# An antibody Fv against a Rathayibacter TGS domain-containing protein

## The starting design and how it sat

We began with an antibody Fv, a pair of heavy and light variable domains, modelled against a TGS domain-containing protein from Rathayibacter.

Target sequence: MKRVEITYGGKPYSLHDTTAAAVRESVEKALDGSASRWLTVNQGEGEPRETSILITPGVAFAVADVAH

Starting design: VH: EVQLVQSGAEVKKPGESLKISCKGSGYDFDYHRIGWVRQMPGKGLEWMGIIYAYNSATRYSPSFQGQVTISADKSITTAYLQWSSLKASDTAMYYCARTDPLLSNAMSHWGQGTLVTVSS VL: DIVMTQTPLSSPVTLGQPASISCRSSQSLVDPKGNIKLYWLQQRPGQPPRLLIYEVSDRLSGVPDRFSGSGAGTDFTLKISRVEAEDVGVYYCMQLSQWPSTFGGGTKVEIK

The predicted pose of the binder on its target:
């Protein structure tokens, strides 16, 4: 199954069944105002513990596909 | 490929019980919600309820609260819609659909439908 | 419950001509996070519904660009710039801004 690792503000998050490219597109839309600035992700790994993170130009944000 | 495969058509009599299924594959079942939608013959779509398989949290549309039970079995990646006592007015097509958090919980994938016929 | 009202009920269209489908909500669809959770579904004859557009105007991958969504507040529109034979079916708007989620009554697009 496809998984994405996200680092936001120095903390780990994840998304499942998507790609880093799709997440980058969502972030770009949030930053240009065409979509919500809140992204729903999972805290850490291993459990679907949903949380919302706020996308701003100044926040440290990294995203990577995870090989399975 | 993401797939939702529903159980086959059912012909039932009023008062009988029924449990229909929606098996998900090609994705991490626990990380997505499954909703159930009713379409009565010749009518539009009606939202019935939704389940988050991870913790079995369910939420029903008010008109369906107490009328049906939505459940899931994570071990076989299957969601269920269940009646304890069918009525003729339950005759309809029933769809399951998976939401996608990245698409603002849009219903991005749909099952093929299960036709339930309840004749008196 | 938020009532979603679609017009027209039926839209017979000559091949290659545009179609326009209106959806009006009984109240604003802006959620607490600023999202407008308004979606468009297509249901071809004998088939399950298919998601076309999410968040008013965002097309899913694989949806032709002749489909476009627009709107704000309580008024939303799905346009098909040049109707093709494969576009025949019933189109539904749907909101997820407030529970319970609700659908419009549907608009049948057909070739005349």

All the structures and effects here came from computation, and none was measured at the bench. Binder residues are labelled heavy or light and numbered sequentially along each chain, without an antibody numbering scheme.

Let's look first at the heavy chain. In CDR-H1, heavy Y27, D28 and H32 gathered around target D17, while heavy Y31 lay against target H16, N42, E47 and P48, and heavy R33 formed a salt bridge with target E50. In CDR-H2, heavy Y52 and Y54 met that same stretch around target P48. From CDR-H3, heavy L102 reached the target's helix at A22.

On the other chain, light K33 and N35 in CDR-L1 touched target W38, S52 and S36, and light D58 in CDR-L2 paired with target K29. Each step made swaps in the best design so far, which we'll call the baseline.

## CDR-H1 and CDR-L2 at the target's loops

The first step combined heavy Y31K with light E55N, and predicted affinity fell. The heavy tyrosine had offered a broad ring to target H16 and P48, whereas light E55, in CDR-L2, only grazed target A35 and S36. The variant could not be placed reliably on the target, so we can only infer that a flexible lysine was a poor substitute for the ring.

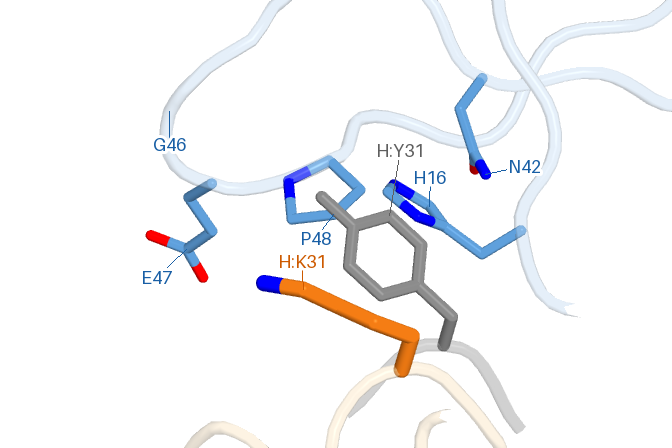
Heavy Y31K is shown near target H16, N42, E47 and P48, with the old side chain gray, the new one orange and the target's residues blue. Dashes in these pictures mark polar contacts in a single prediction; the text goes by what most predictions agree on, which may be fewer bonds.

With heavy R98H and light E55W, the predicted effect was negative. Heavy R98, at the base of CDR-H3, had no lasting contact with the target, and light E55 had very little. With no dependable model of the variant, the contacts don't explain this result. The starting design remained the baseline.

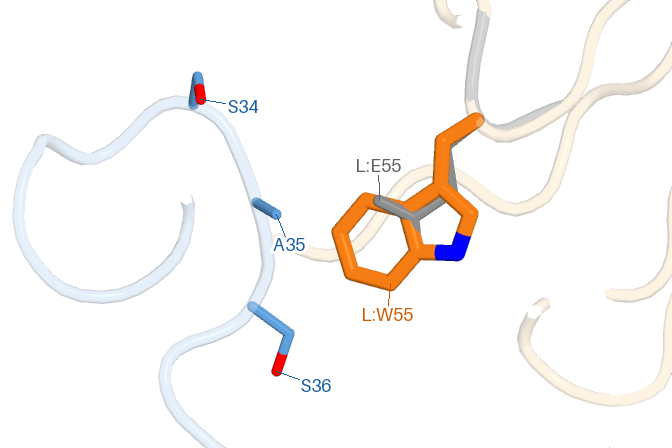
Light E55W is laid onto the earlier design's pose beside target S34, A35 and S36.

Next came heavy D28S and heavy D30I, and predicted affinity rose. Heavy D28 had touched target M1 and hydrogen-bonded to target H16, but it also held a negative charge close to target D17. Serine gave up the first two contacts, kept the backbone hydrogen bond to target D17 and added another hydrogen bond to it. Nearby, heavy I30 settled against target P48, which the aspartate had only brushed.

Relief of charge repulsion and a nonpolar partner for the proline are both plausible reasons, though we can't separate them. Elsewhere, heavy P101 gained contact with target T40 and light D58 formed a salt bridge with target R37, while the hydrogen bonds from heavy Y52 to target P48 and light N35 to target S36 disappeared. Both swaps entered the baseline.

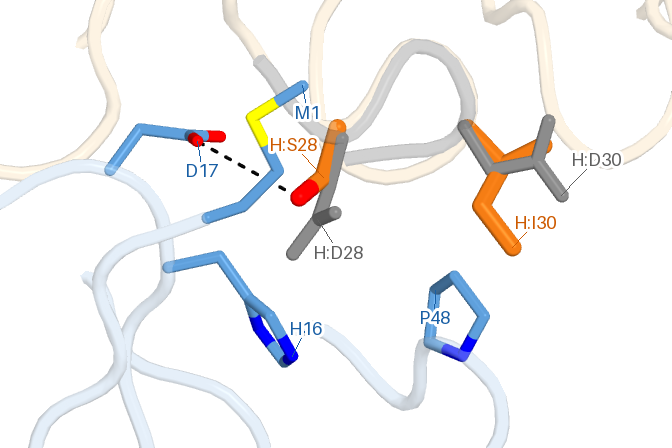
Heavy D28S and D30I are shown with target M1, H16, D17 and P48.

Heavy S28K with light D58S made predicted affinity fall sharply. These swaps removed the serine bonded to target D17 and the acid paired with target R37. A lysine beside an aspartate might sound attractive, but no convincing complex emerged. Perhaps it was too long, or perhaps the lost salt bridge mattered more.

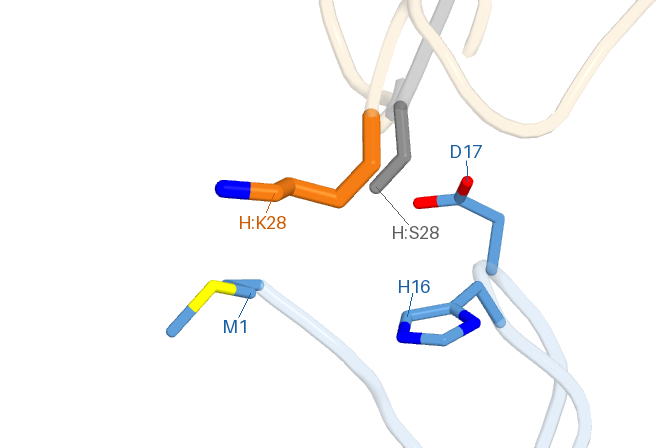
Heavy S28K is shown beside target M1, H16 and D17.

For heavy H32V with light D58Q, the predicted effect was strongly negative. Valine's side chain cannot reproduce the histidine's hydrogen bond to target D17, and glutamine has no charge to offer target R37. Either loss could have contributed, since the new contacts were unresolved.

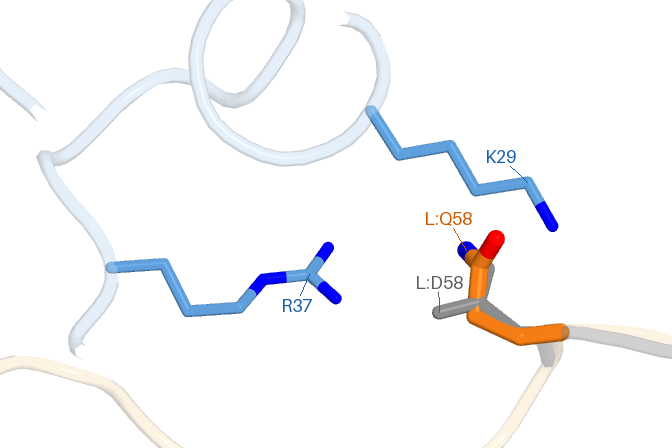
Light D58Q is overlaid on the earlier design's pose near target K29 and R37.

The next step paired heavy S28L with light R59Q, and predicted affinity decreased greatly. Light R59 had only skimmed target K29, while heavy S28 was hydrogen-bonded to target D17. Suspicion therefore falls on putting a bulky, nonpolar leucine in a polar spot, although there was no trustworthy pose to check.

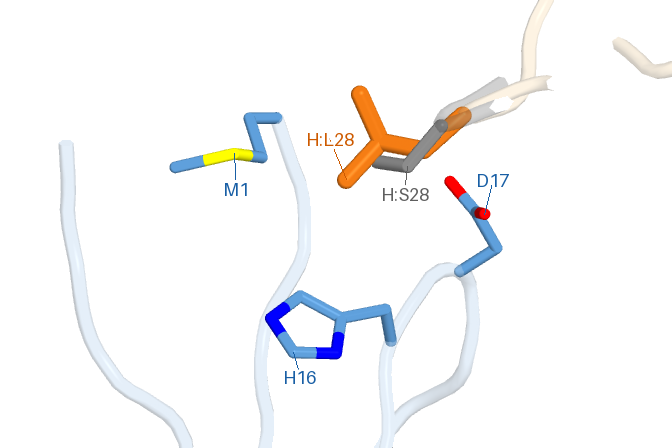
Heavy S28L is shown with target M1, H16 and D17.

## The target's helix and the contacts around it

When heavy L102I was combined with light K33G, predicted affinity decreased. In the baseline, the leucine rested on target A22, V23 and S26 in the helix and L39 in a strand. Isoleucine, which branches closer to the backbone, kept all of these except target A22. Light G33 preserved the backbone hydrogen bond to target W38 but had no side chain to lay against target W38 and S52. Thinner packing at one or both sites probably accounted for the decrease.

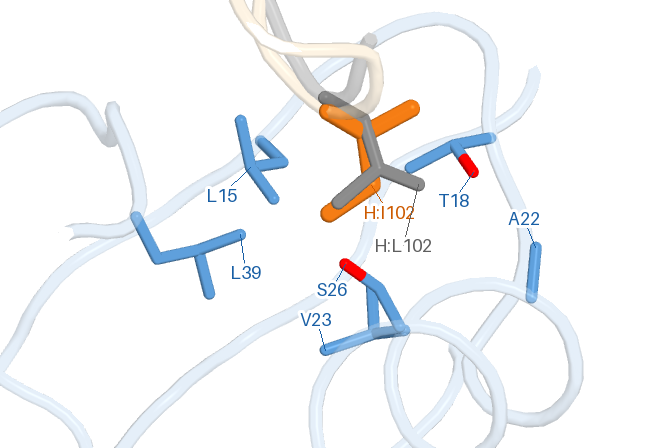
Heavy L102I is shown among target A22, V23, S26 and L39.

Heavy Y27K and light E55S together brought a large fall in predicted affinity. The tyrosine had leaned on target D17, and in this baseline light E55 lay against target R37 and formed a salt bridge with it. The swaps took away both the ring and the acid, which may be why the variant found no well-defined position.

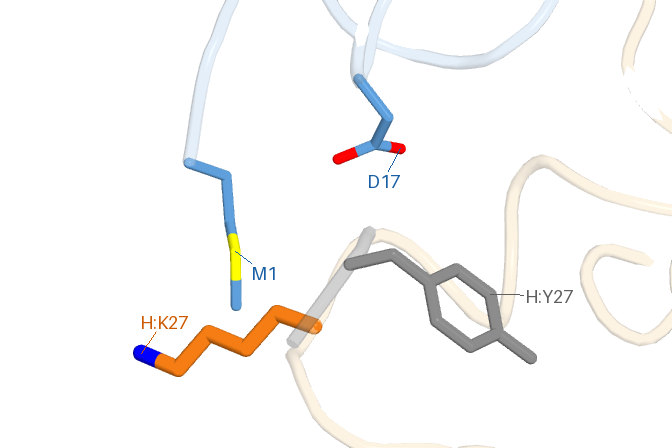
Heavy Y27K is laid onto the earlier design's pose next to target M1 and D17.

After heavy L102P and light K33V, predicted affinity fell steeply. Proline lacks leucine's reach toward the target helix and restricts the loop's backbone, while valine is much shorter than the lysine that lay along target W38. Those are chemical inferences, because the modelled complex was too uncertain to read. None of these swaps was kept.

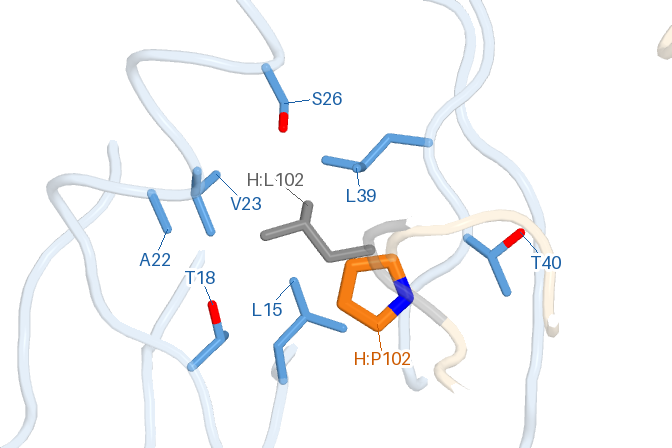
Heavy L102P is shown with target A22, V23, S26, L39 and T40.

## The heavy-chain tyrosines near target P48

Heavy S28G with heavy Y31N had a strongly negative predicted effect. In the baseline, heavy Y31 covered target H16 and P48 and hydrogen-bonded to the backbone of target G46. Asparagine was probably too small to span that surface, and glycine removed the hydroxyl beside target D17. No reliable arrangement was found for the pair.

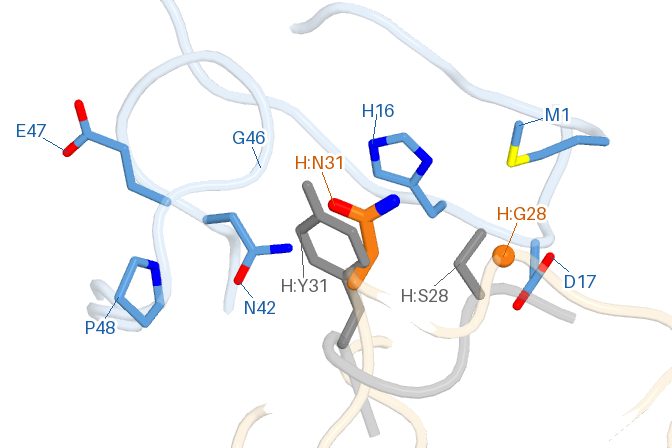
Heavy Y31N and S28G are shown with target H16, D17, G46 and P48.

At the same positions, heavy S28L and heavy Y31K sent predicted affinity far below the baseline. Each had appeared earlier with a different partner. Together they removed the small polar group at target D17 and the ring over target H16 and P48, and the variant again lacked a credible pose.

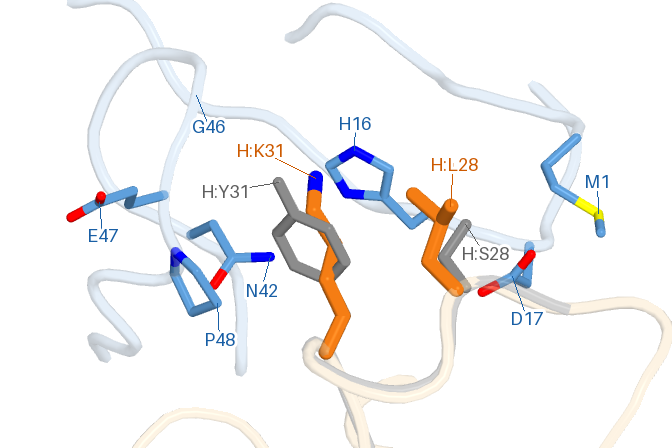
Heavy Y31K and S28L are overlaid on the earlier design's pose near target H16, D17, G46 and P48.

Then came heavy Y52Q with light D58K, and predicted affinity decreased sharply. By now heavy Y52 made only glancing contact with target P48 and E50. The light swap, however, put a positive charge where an acid had paired with target R37. Repulsion is a reasonable guess, but without a settled structure we can't exclude a supporting role for the tyrosine.

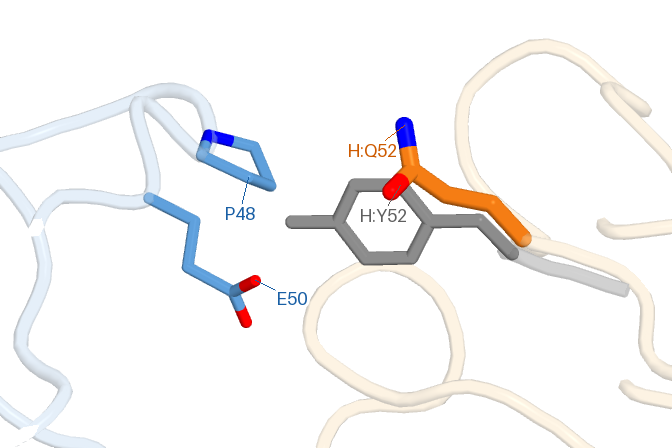
Heavy Y52Q is laid onto the earlier design's pose beside target P48 and E50.

With heavy Y31R and light K33L, the predicted effect was heavily negative. Arginine is large, but it may not reproduce an aromatic ring's fit against target H16 and P48. Likewise, a branched leucine may not follow lysine's path past target W38 and S52. The new contacts could not be established.

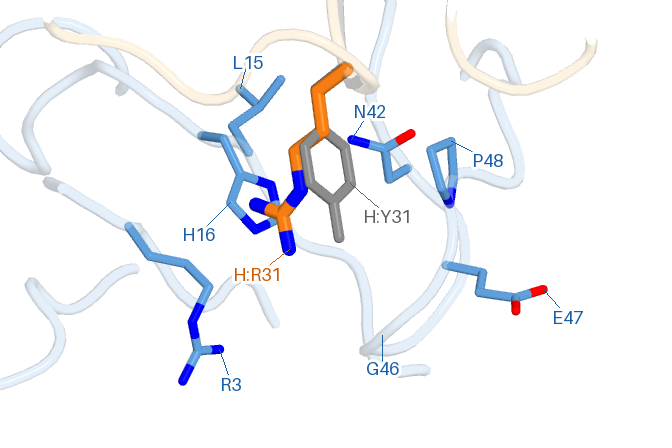
Heavy Y31R is overlaid on the earlier design's pose among target H16, N42, G46 and P48.

## Across CDR-H3, CDR-H1 and CDR-L2

Pairing heavy L102F with light E55Y produced a large decrease in predicted affinity. Phenylalanine may have crowded the leucine's site between the target helix and target L39, and tyrosine removed a charge that had paired with target R37. The prediction gave no firm placement that could distinguish these possibilities.

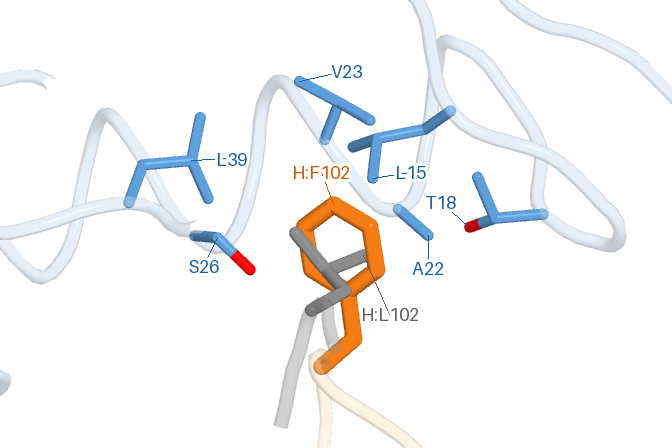
Heavy L102F is shown among target L15, A22, V23, S26 and L39.

Under heavy Y27H and heavy Y31S, predicted affinity fell a long way. Histidine offered a smaller ring where tyrosine had met target D17, and serine offered none for target H16 and P48. Lost aromatic surface is a likely explanation, though the variant's position stayed uncertain. The baseline still carried just heavy D28S and D30I.

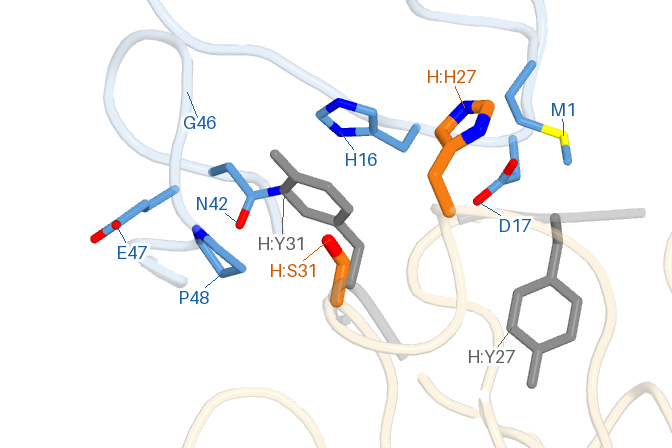
Heavy Y31S and Y27H are laid onto the earlier design's pose near target H16, D17, G46 and P48.

Heavy P101Q came with light E55Y, and predicted affinity increased. The proline had touched target T40. Glutamine kept that contact, reached target L15 and hydrogen-bonded to target N42 and E50. Light Y55 gave up the salt bridge but stayed against target R37 and bonded to the backbone of target W38. Meanwhile, heavy Y52 took over from heavy I30 in packing against target P48.

Glutamine's amide can both donate and accept hydrogen bonds, which seems well suited to these polar strand residues. Neither swap was tested alone, however, and light E55Y had also appeared in a much poorer variant. Both went into the baseline.

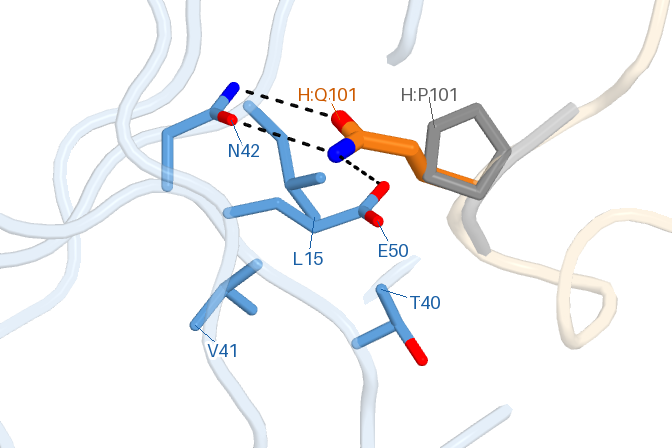
Heavy P101Q is shown with target L15, T40, N42 and E50.

For light Y55E with light D58N, the predicted effect was positive. The restored glutamate did not return to target R37. It lay against target S36 and hydrogen-bonded to its backbone, replacing the tyrosine's contacts with target R37 and W38. Light N58 exchanged the aspartate's salt bridge for a hydrogen bond to the backbone of target S34.

Light N35 also moved from target W38 to S36, light K33 lost its backbone bond to target W38, and heavy I30 replaced heavy Y52 against target P48. The light chain may have fitted the target's S34 to S36 loop better this way. Notice that its salt bridges to target R37 were dispensable here, so their loss alone may not explain the earlier falls. Both swaps were kept.

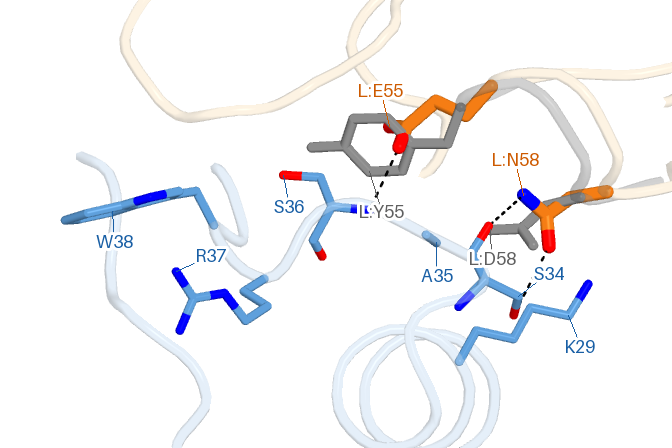
Light Y55E and D58N are shown with target S34, S36, R37 and W38.

## The whole interface

That variant ranked best in the series, with predicted affinity far above the start. It carried heavy D28S, D30I and P101Q and light D58N, with light position 55 back at its original glutamate.

Final design: VH: EVQLVQSGAEVKKPGESLKISCKGSGYSFIYHRIGWVRQMPGKGLEWMGIIYAYNSATRYSPSFQGQVTISADKSITTAYLQWSSLKASDTAMYYCARTDQLLSNAMSHWGQGTLVTVSS VL: DIVMTQTPLSSPVTLGQPASISCRSSQSLVDPKGNIKLYWLQQRPGQPPRLLIYEVSNRLSGVPDRFSGSGAGTDFTLKISRVEAEDVGVYYCMQLSQWPSTFGGGTKVEIK

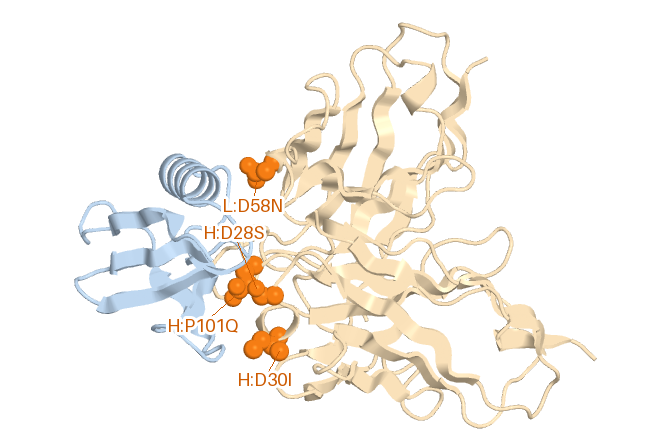
The final complex is shown with the target pale blue, the binder pale orange and the side chains that differ from the start as orange spheres.

So what does this target want from a binder? Because the swaps came in pairs, preferences at single positions remain inferences. Around target D17, the predictions favored a small, neutral hydrogen-bonding residue, heavy S28, flanked by heavy Y27 and H32. Around target P48, they favored nonpolar heavy I30 and the rings of heavy Y31 and Y54. Target E50 was met by positive heavy R33 and the amide of heavy Q101, and the patch between the target helix and target L39 suited leucine at heavy 102.

On the light chain, the predictions favored the long side chain of K33 against target W38 and S52, with polar light N35, E55 and N58 bonding to the target's S34 to S36 loop.

They disfavored designs with a charge, a bulky side chain or glycine at heavy 28, and those that replaced the CDR-H1 tyrosines or histidine, reshaped heavy L102, shortened light K33, or put serine, glutamine or lysine at light 58.